# Design review: a nanobody against a Bacillota acylphosphatase

The starting design is a 121-residue nanobody that lies across a helix and a neighbouring strand of its target, an acylphosphatase from Bacillota. Nothing here is measured: all structures and effects on binding are model predictions.

Target: MLRYQIRLTGWVQGVGLRWFINTRAAVNQCTGWVQNQWDGSVLCELQGEESNVDAVLKEIRQGNQFIVVEQMEIHEIPTQTESGFHIR

Starting nanobody: EVQLVESGGGTVQPGGSLRLSCEVSGTFISIQLAGWDRQAPGKQRELVATIRSSGSIKYADSVKGRFAISRDKDKNTVYLEMNNLKPEDTAVYYCDVLYLPLGTTLMLYSWGQGTQVTVSS

The predicted pose of the binder on its target:
């Protein structure tokens, strides 16, 4: 069980990224949240079993035809008690 | 600032074997997660295998028992042994790493340009 804070830059706002992350987190049984930032970046906290978190991270990096992640900055943060994944 | 160079791809017959290598060069403190993805024409990229610095390994169901991931920490090289290859394994294979650069606590995620694996009868 681990938790990451992830900052995403690129073509990441207004392109469905928060919904994409929410869906992938749910499929991979991860908890946390995702939020657009005023500077155009997207901030995400993602918690789950190591292999599940790793799978979500790879899917975010991959993006899709509309989502272009140019940079991911990641650091580990303490886990916390929570349920579900939420779009903020 | 790392560079990833994949090698070992090629064309083989069904049932054949290949060994992919990924050399990681540049300036960094450590690699936290390494792995292989693949993308076949017209399909989405999919995870094949991952290995963490802790030694924890994960495989996609489609390759379990046939593929083996490993790493050589001294050479900063990640390997994928592929056995009993099938036509559906045909894809471009990408090496990727989550690494810790010098002078920071922020990790970065990088991947290589890929190597072609073709399994044809």
């Amino acid at each position: 069980m681990l938790r990451y804070q992830i900052r995403l830059t690129g073509w990441v706002q207004g392109v469905g990224l928060r919904w994409f992350i929410n869906t992938r987190a749910a499929v991979n049984q991860c908890t946390g949240w995702v939020q657009n930032q005023w500077d155009g970046s997207v901030l995400c906290e993602l918690q789950g079993e190591e292999s599940n978190v790793d799978a979500v991270l790879k899917e975010i990096r991959q993006g899709n035809q509309f989502i272009v992640v140019e940079q991911m900055e990641i650091h580990e943060i303490p886990t916390q008690t929570e349920s579900g994944f939420h779009i903020r | 600032e790392v560079q990833l160079v994949e090698s070992g791809g090629g064309t083989v017959q069904p049932g054949g074997s290949l060994r992919l290598s990924c050399e990681v060069s540049g300036t960094f403190i450590s690699i936290q997660l390494a792995g292989w993805d693949r993308q076949a024409p017209g399909k989405q990229r999919e995870l094949v295998a991952t290995i963490r610095s802790s030694g924890s390994i994960k495989y996609a169901d489609s390759v379990k028992g046939r593929f083996a991931i490993s790493r050589d920490k001294d050479k900063n090289t990640v390997y994928l042994e592929m056995n009993n290859l099938k036509p559906e394994d045909t894809a471009v294979y990408y090496c990727d790493v989550l690494y810790l650069p010098l002078g920071t606590t922020l990790m970065l995620y990088s991947w290589g340009q890929g190597t072609q694996v073709t399994v044809s009868s």

Numbering is sequential along each chain, with no antibody scheme. On the target helix, binder R52 in CDR2 forms salt bridges with E50 and D54, while binder D37 and D96 pair with target K58. CDR3 follows the strand, where binder M107 makes a backbone hydrogen bond with target I74. Mutations always name binder residues, and each mutant is built on and compared with the current lead, initially this design.

## 1. G35D

Binder G35, in CDR1, only grazes target K58. The mutant is predicted to bind about as well, and the lead stands. D35 forms a salt bridge with that lysine, but binder L47 stops packing against it, a trade that may cancel the gain.

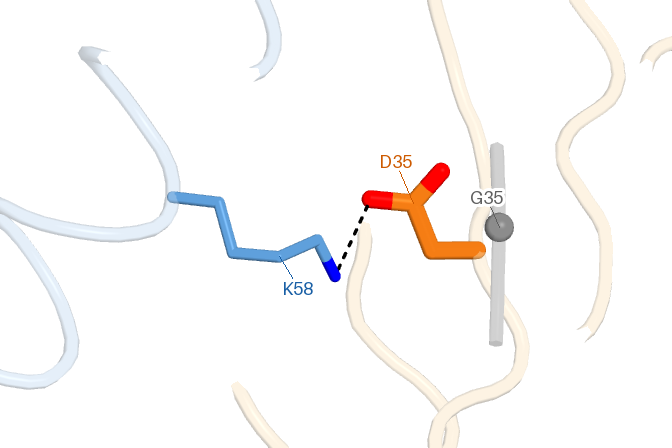
G35D beside target K58, with the old side chain gray, the new one orange and target residues blue. Only one of the repeated predictions is pictured each time, with dashes for its possible hydrogen bonds; the text goes by what most predictions agree on, which may be fewer bonds.

## 2. L33D + L108I

Binder L33, in CDR1, rests on target D54, and L108, in CDR3, brushes target Q71, M72 and E73. Predicted binding is worse, with no reliable pose. An aspartate next to target D54 could be repelled, though the two mutations are not separated here.

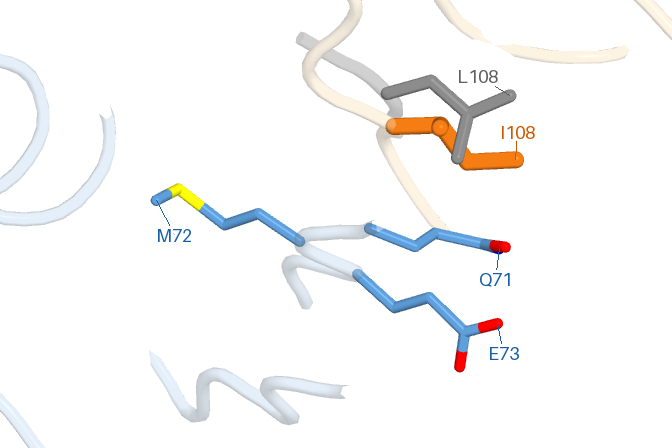
L108I with target Q71, M72 and E73.

## 3. L98G + Y109F

In CDR3, L98 packs against target I74, and Y109 against target K58, R61 and M72. This pair is predicted to bind far worse, and the model cannot place it confidently. Losing the leucine's bulk, the tyrosine's hydroxyl or both could be responsible.

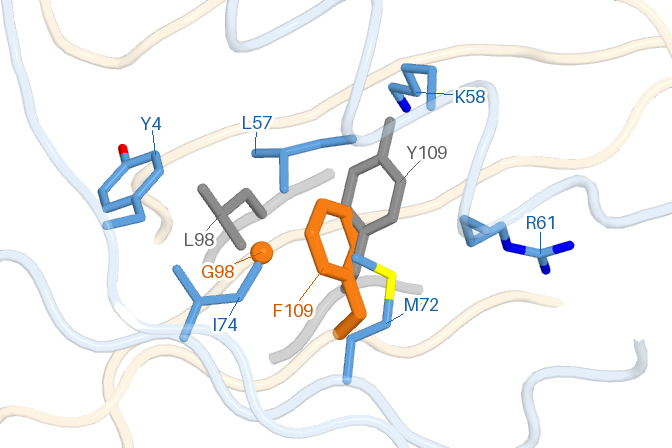
Y109F and L98G with target Y4, L57, K58, R61, M72 and I74.

## 4. L33N + G35Q + R52Y + K58H

Binder L33 and G35 lie by target D54 and K58, respectively. R52 bonds to target Y4, E50 and D54, and the binder's own K58 touches target S51. The mutant is predicted to bind worse and has no dependable pose. Removing positive charge opposite the acidic patch is one plausible cause among several.

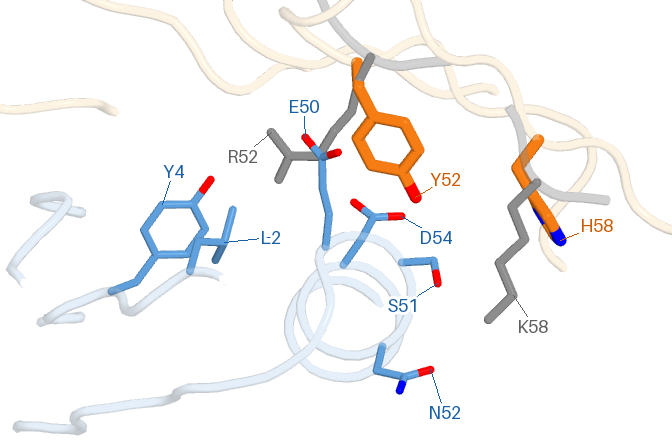
R52Y and K58H with target L2, Y4, E50, S51, N52 and D54.

## 5. L33R + M107R

L33 contacts target D54, while M107 lies against target Y4 and I74. Binding is predicted to be far worse, and the pose is uncertain. Arginine may be a poor substitute for methionine on that largely nonpolar surface, but L33R could contribute too.

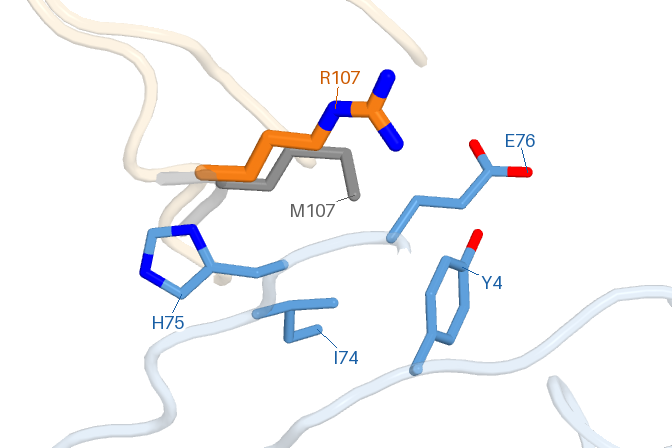
M107R with target Y4, I74, H75 and E76.

## 6. L33F + Y109E

L33 sits on target D54, and Y109 spans target K58, R61 and M72. The model predicts far worse binding and settles on no pose. Glutamate might seem suited to the basic neighbours, but it gives up the ring's packing surface. The part played by L33F is unknown.

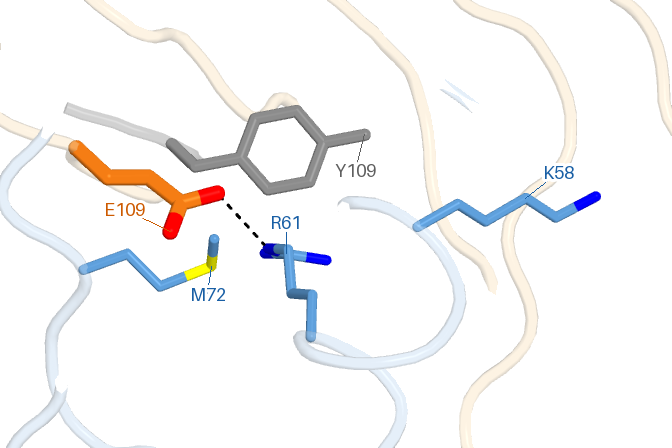
Y109E with target K58, R61 and M72.

## 7. Y109Q

Y109 alone changes, at its contact with target K58, R61 and M72. The mutant is predicted to bind far worse, again without a trustworthy pose. This isolates the tyrosine's importance: a flexible amide probably cannot replace a broad, hydroxyl-bearing ring between helix and strand.

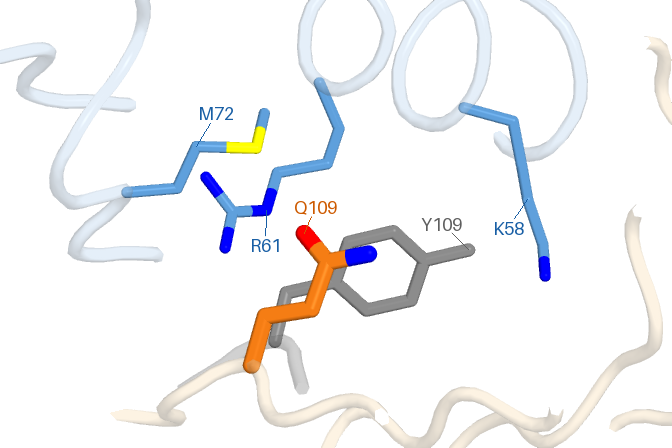
Y109Q with target K58, R61 and M72.

## 8. L108I

L108 makes only glancing contact with target Q71, M72 and E73. Predicted binding is essentially unchanged, so the lead stays. I108 merely skims target M72. Its neutrality points to L33D as the likelier problem in mutant 2.

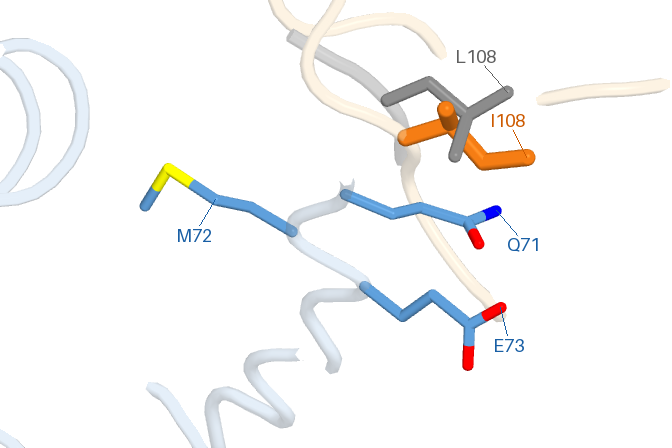
L108I with target Q71, M72 and E73.

## 9. R52K + S56D + L106Q + Y109N

In CDR2, R52 engages target Y4, E50 and D54, and S56 grazes target E50. In CDR3, L106 packs against target E73 and H75, and Y109 against target K58, R61 and M72. The combination is predicted to bind far worse, with no credible pose. Losing the tyrosine may suffice, judging by mutant 7, and D56 also brings negative charge toward target E50.

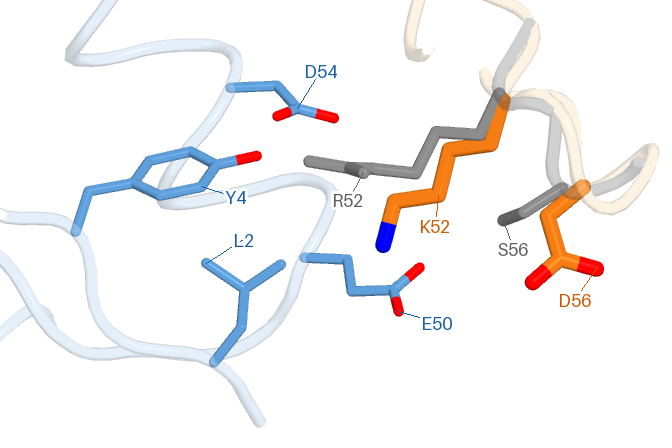
R52K and S56D, laid onto the earlier design's pose, with target L2, Y4, E50 and D54.

## 10. S30T + S56R + L100R + L108W

Binder S30 and L100 have no steady target contact, S56 is just within reach of target E50, and L108 brushes the strand. This mutant is predicted to bind better and becomes the current lead, carrying all four mutations forward.

R56 forms a salt bridge with target E50, W108 packs against target Q71 and E73, and binder Y109 gains a backbone hydrogen bond with target M72. T30 and R100 make no steady contact. Complementary charge and broader coverage of the strand are likely explanations, though no single mutation can take the credit.

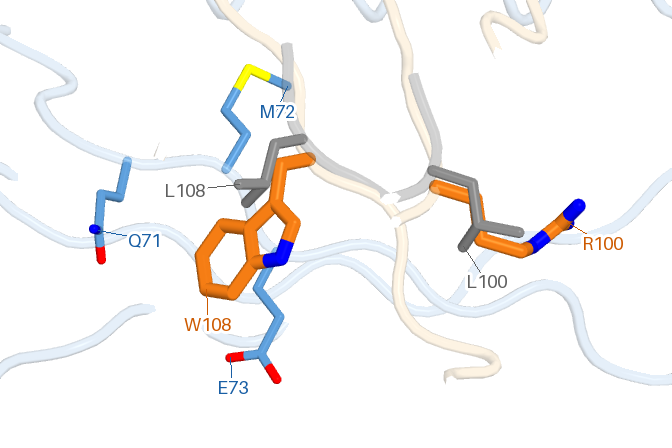
L108W and L100R with target Q71, M72 and E73.

## 11. R52P

R52 hydrogen-bonds to target Y4 and pairs with target E50 and D54. With proline there, the design is predicted to bind far worse. P52 scarcely reaches E50, binder R56 loses its salt bridge to that glutamate, and binder L98 leaves target I74. Proline offers neither charge nor hydrogen-bond donors, and may also distort CDR2.

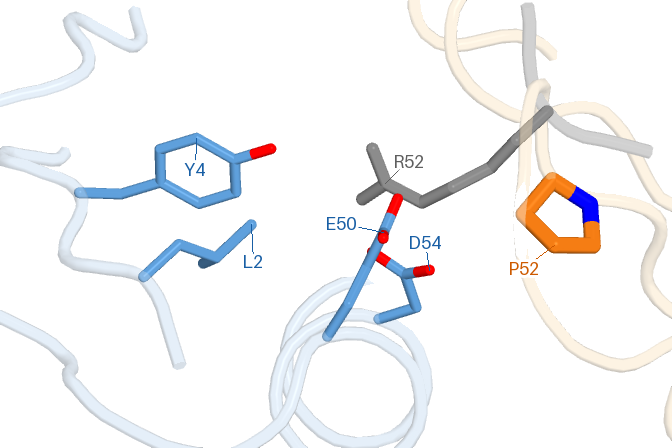
R52P with target L2, Y4, E50 and D54.

## 12. L33R + R52H + L98I + M107Y

L33 and R52 face the target's acidic patch, while L98 and M107 pack around target I74. The prediction is far worse binding, with no confident placement. Histidine probably lacks the reach and charge of R52, but four simultaneous changes obscure the cause.

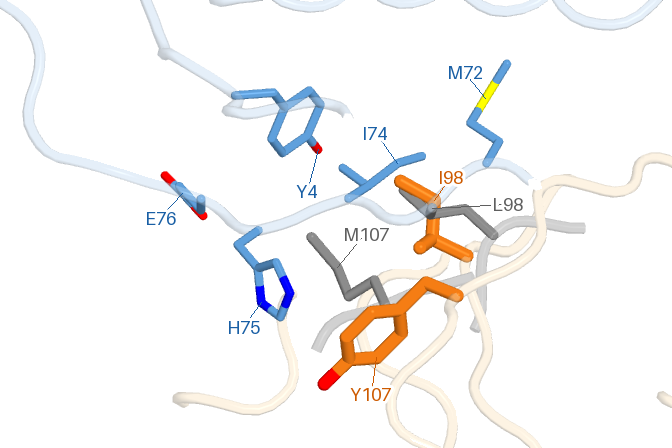
M107Y and L98I with target Y4, M72, I74, H75 and E76.

## 13. S53D + P101I

Neither S53 in CDR2 nor P101 in CDR3 touches the target steadily. The pair is predicted to bind better, and both mutations enter the current lead.

Their own contacts do not explain this: D53 lies near the like-charged target E50, and I101 makes no steady contact. Elsewhere, binder R100 gains a salt bridge with target E76, M107 packs against that glutamate, and W108 reaches target M72, although L98 leaves target I74. Removing the proline may let CDR3 settle differently.

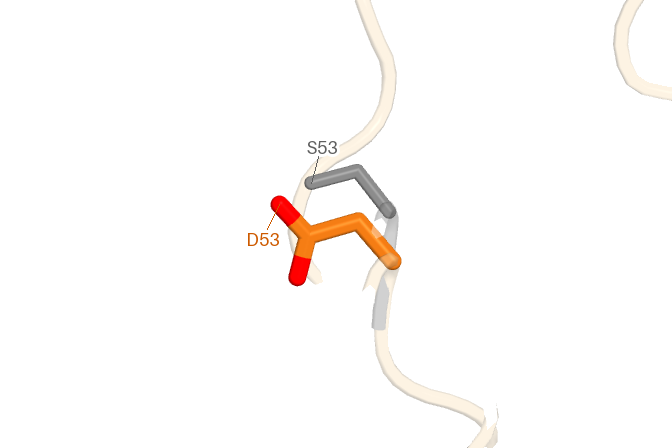
S53D, with no target residue close enough to be drawn.

## 14. G35D

G35 still only grazes target K58, now in a lead with six mutations. The mutant is predicted to bind better and takes over as the current lead. D35 packs against the lysine and forms a salt bridge with it. Binder S54 gains a hydrogen bond to target E50, while binder Y109 loses one to target K58. The same bridge brought no net gain in mutant 1, so its value seems to depend on the surrounding interface.

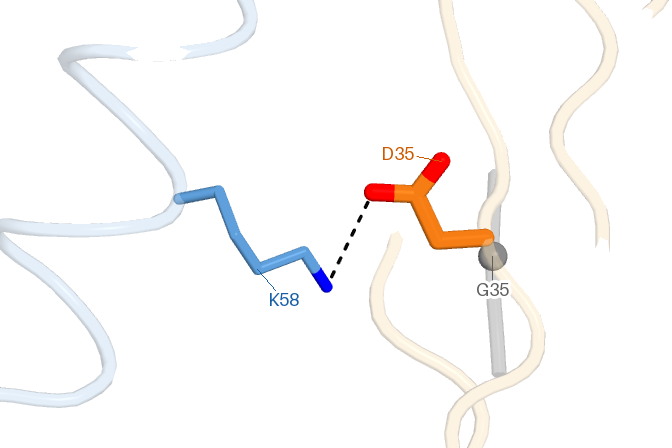
G35D with target K58.

## 15. L33Y + L106Y

L33 packs against target D54, and L106 against target E73 and H75. Together the tyrosines are predicted to bind worse. Y33 keeps its contact, but Y106 retains only H75. Binder S54 loses its bond to target E50, and binder R56 loses target S51 and D54. The larger rings may push CDR2 out of position.

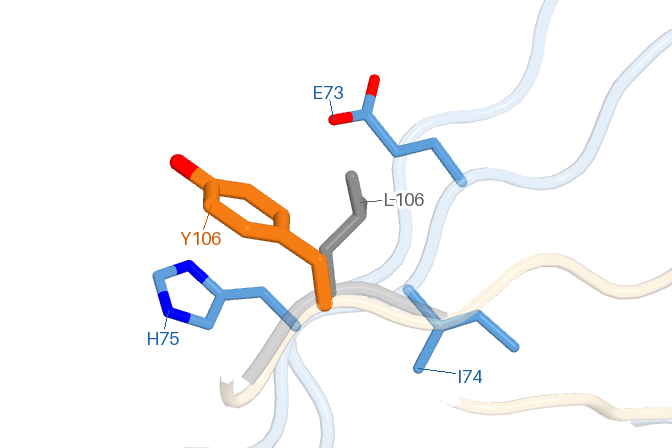
L106Y with target E73, I74 and H75.

## 16. S54K + W108L

Binder S54 hydrogen-bonds to target E50, and W108 covers target Q71, M72 and E73. This mutant is predicted to bind far worse. K54 finds no steady partner despite the nearby acids, and L108 holds only E73. Binder T105 also loses a backbone bond with target E76, while gaining one to H75. Weakening both CDR2 and CDR3 contacts probably accounts for the drop.

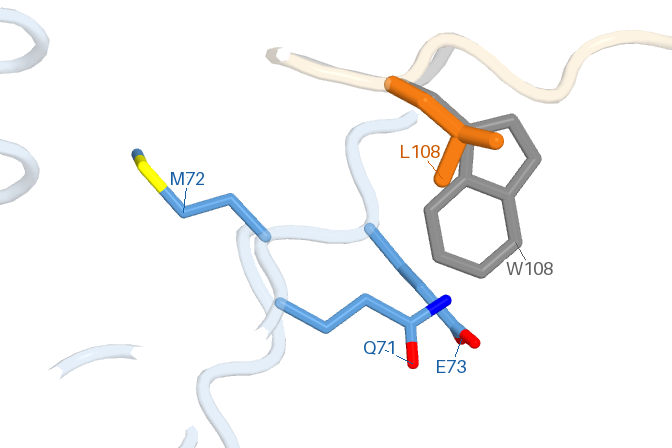
W108L with target Q71, M72 and E73.

## 17. R100Y

Binder R100 forms a salt bridge with target E76. Tyrosine in its place is predicted to bind far worse. Y100 has no steady contact, and further links disappear: binder D96 to target R61, L98 to target Y4, and T105 to target H75. The arginine, which had no steady partner when introduced, now appears to hold CDR3 in place.

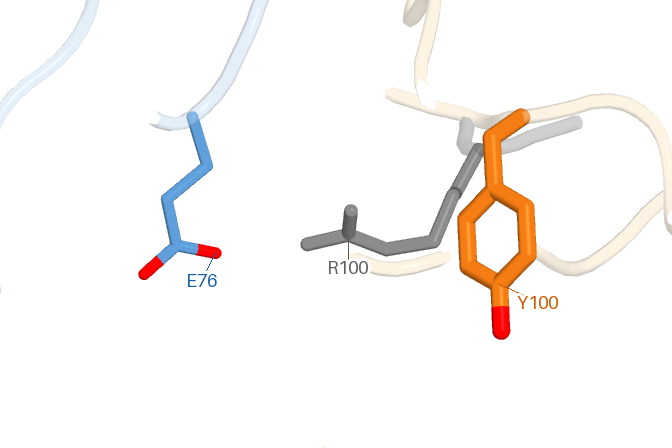
R100Y with target E76.

## 18. W108L

W108, lying across target Q71, M72 and E73, reverts to leucine by itself. Predicted binding is worse. L108 packs only against E73, while binder L98 loses target Y4 and M107 loses target E76. The broad indole likely steadies the loop along the strand. The larger drop in mutant 16 suggests that S54K carries its own cost.

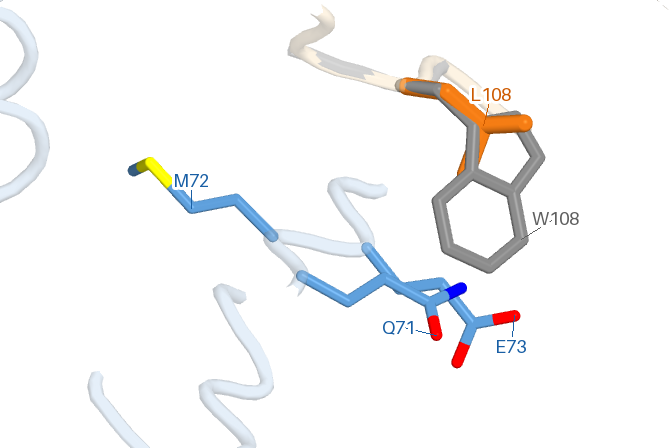
W108L with target Q71, M72 and E73.

## The final design

Mutant 14 is the best overall, combining S30T + G35D + S53D + S56R + L100R + P101I + L108W. It is predicted to bind far better than the start, with a confidently modelled interface.

Final nanobody: EVQLVESGGGTVQPGGSLRLSCEVSGTFITIQLADWDRQAPGKQRELVATIRDSGRIKYADSVKGRFAISRDKDKNTVYLEMNNLKPEDTAVYYCDVLYRILGTTLMWYSWGQGTQVTVSS

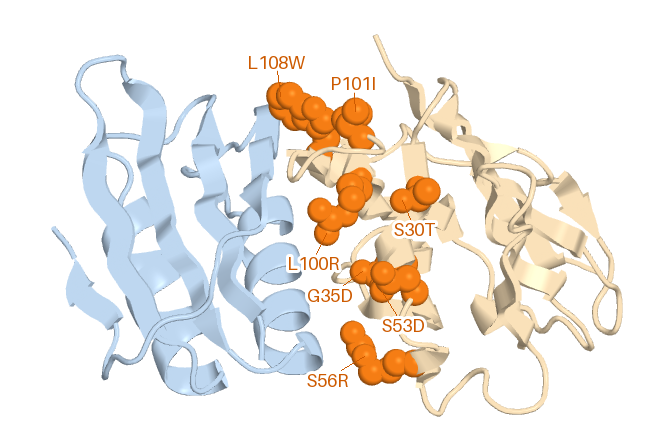
The final complex, with the target pale blue, the binder pale orange and side chains that differ from the start as orange spheres.

## What this target wants

Along the helix, the predictions favor matched charges. Binder R52 and R56 meet target E50 and D54, aided by a small hydrogen-bonding serine at binder position 54. Binder D35, D37 and D96 surround target K58, with D96 also reaching target R61.

Along the strand, they favor a CDR3 that combines backbone pairing with broad packing. Binder T105, M107 and Y109 bond to the backbone of target E76, I74 and M72, respectively. Single mutations support tyrosine at binder position 109, tryptophan at 108 and arginine at 100, opposite target E76.

The predictions argue against proline at binder position 52, lysine at 54, a small polar residue at 109, and giving up W108 or R100. Keeping binder L33, L98, L106 and M107 is prudent, though each is changed only in combinations. A mutation that looks neutral, as G35D first does, can merit another try once the interface has shifted.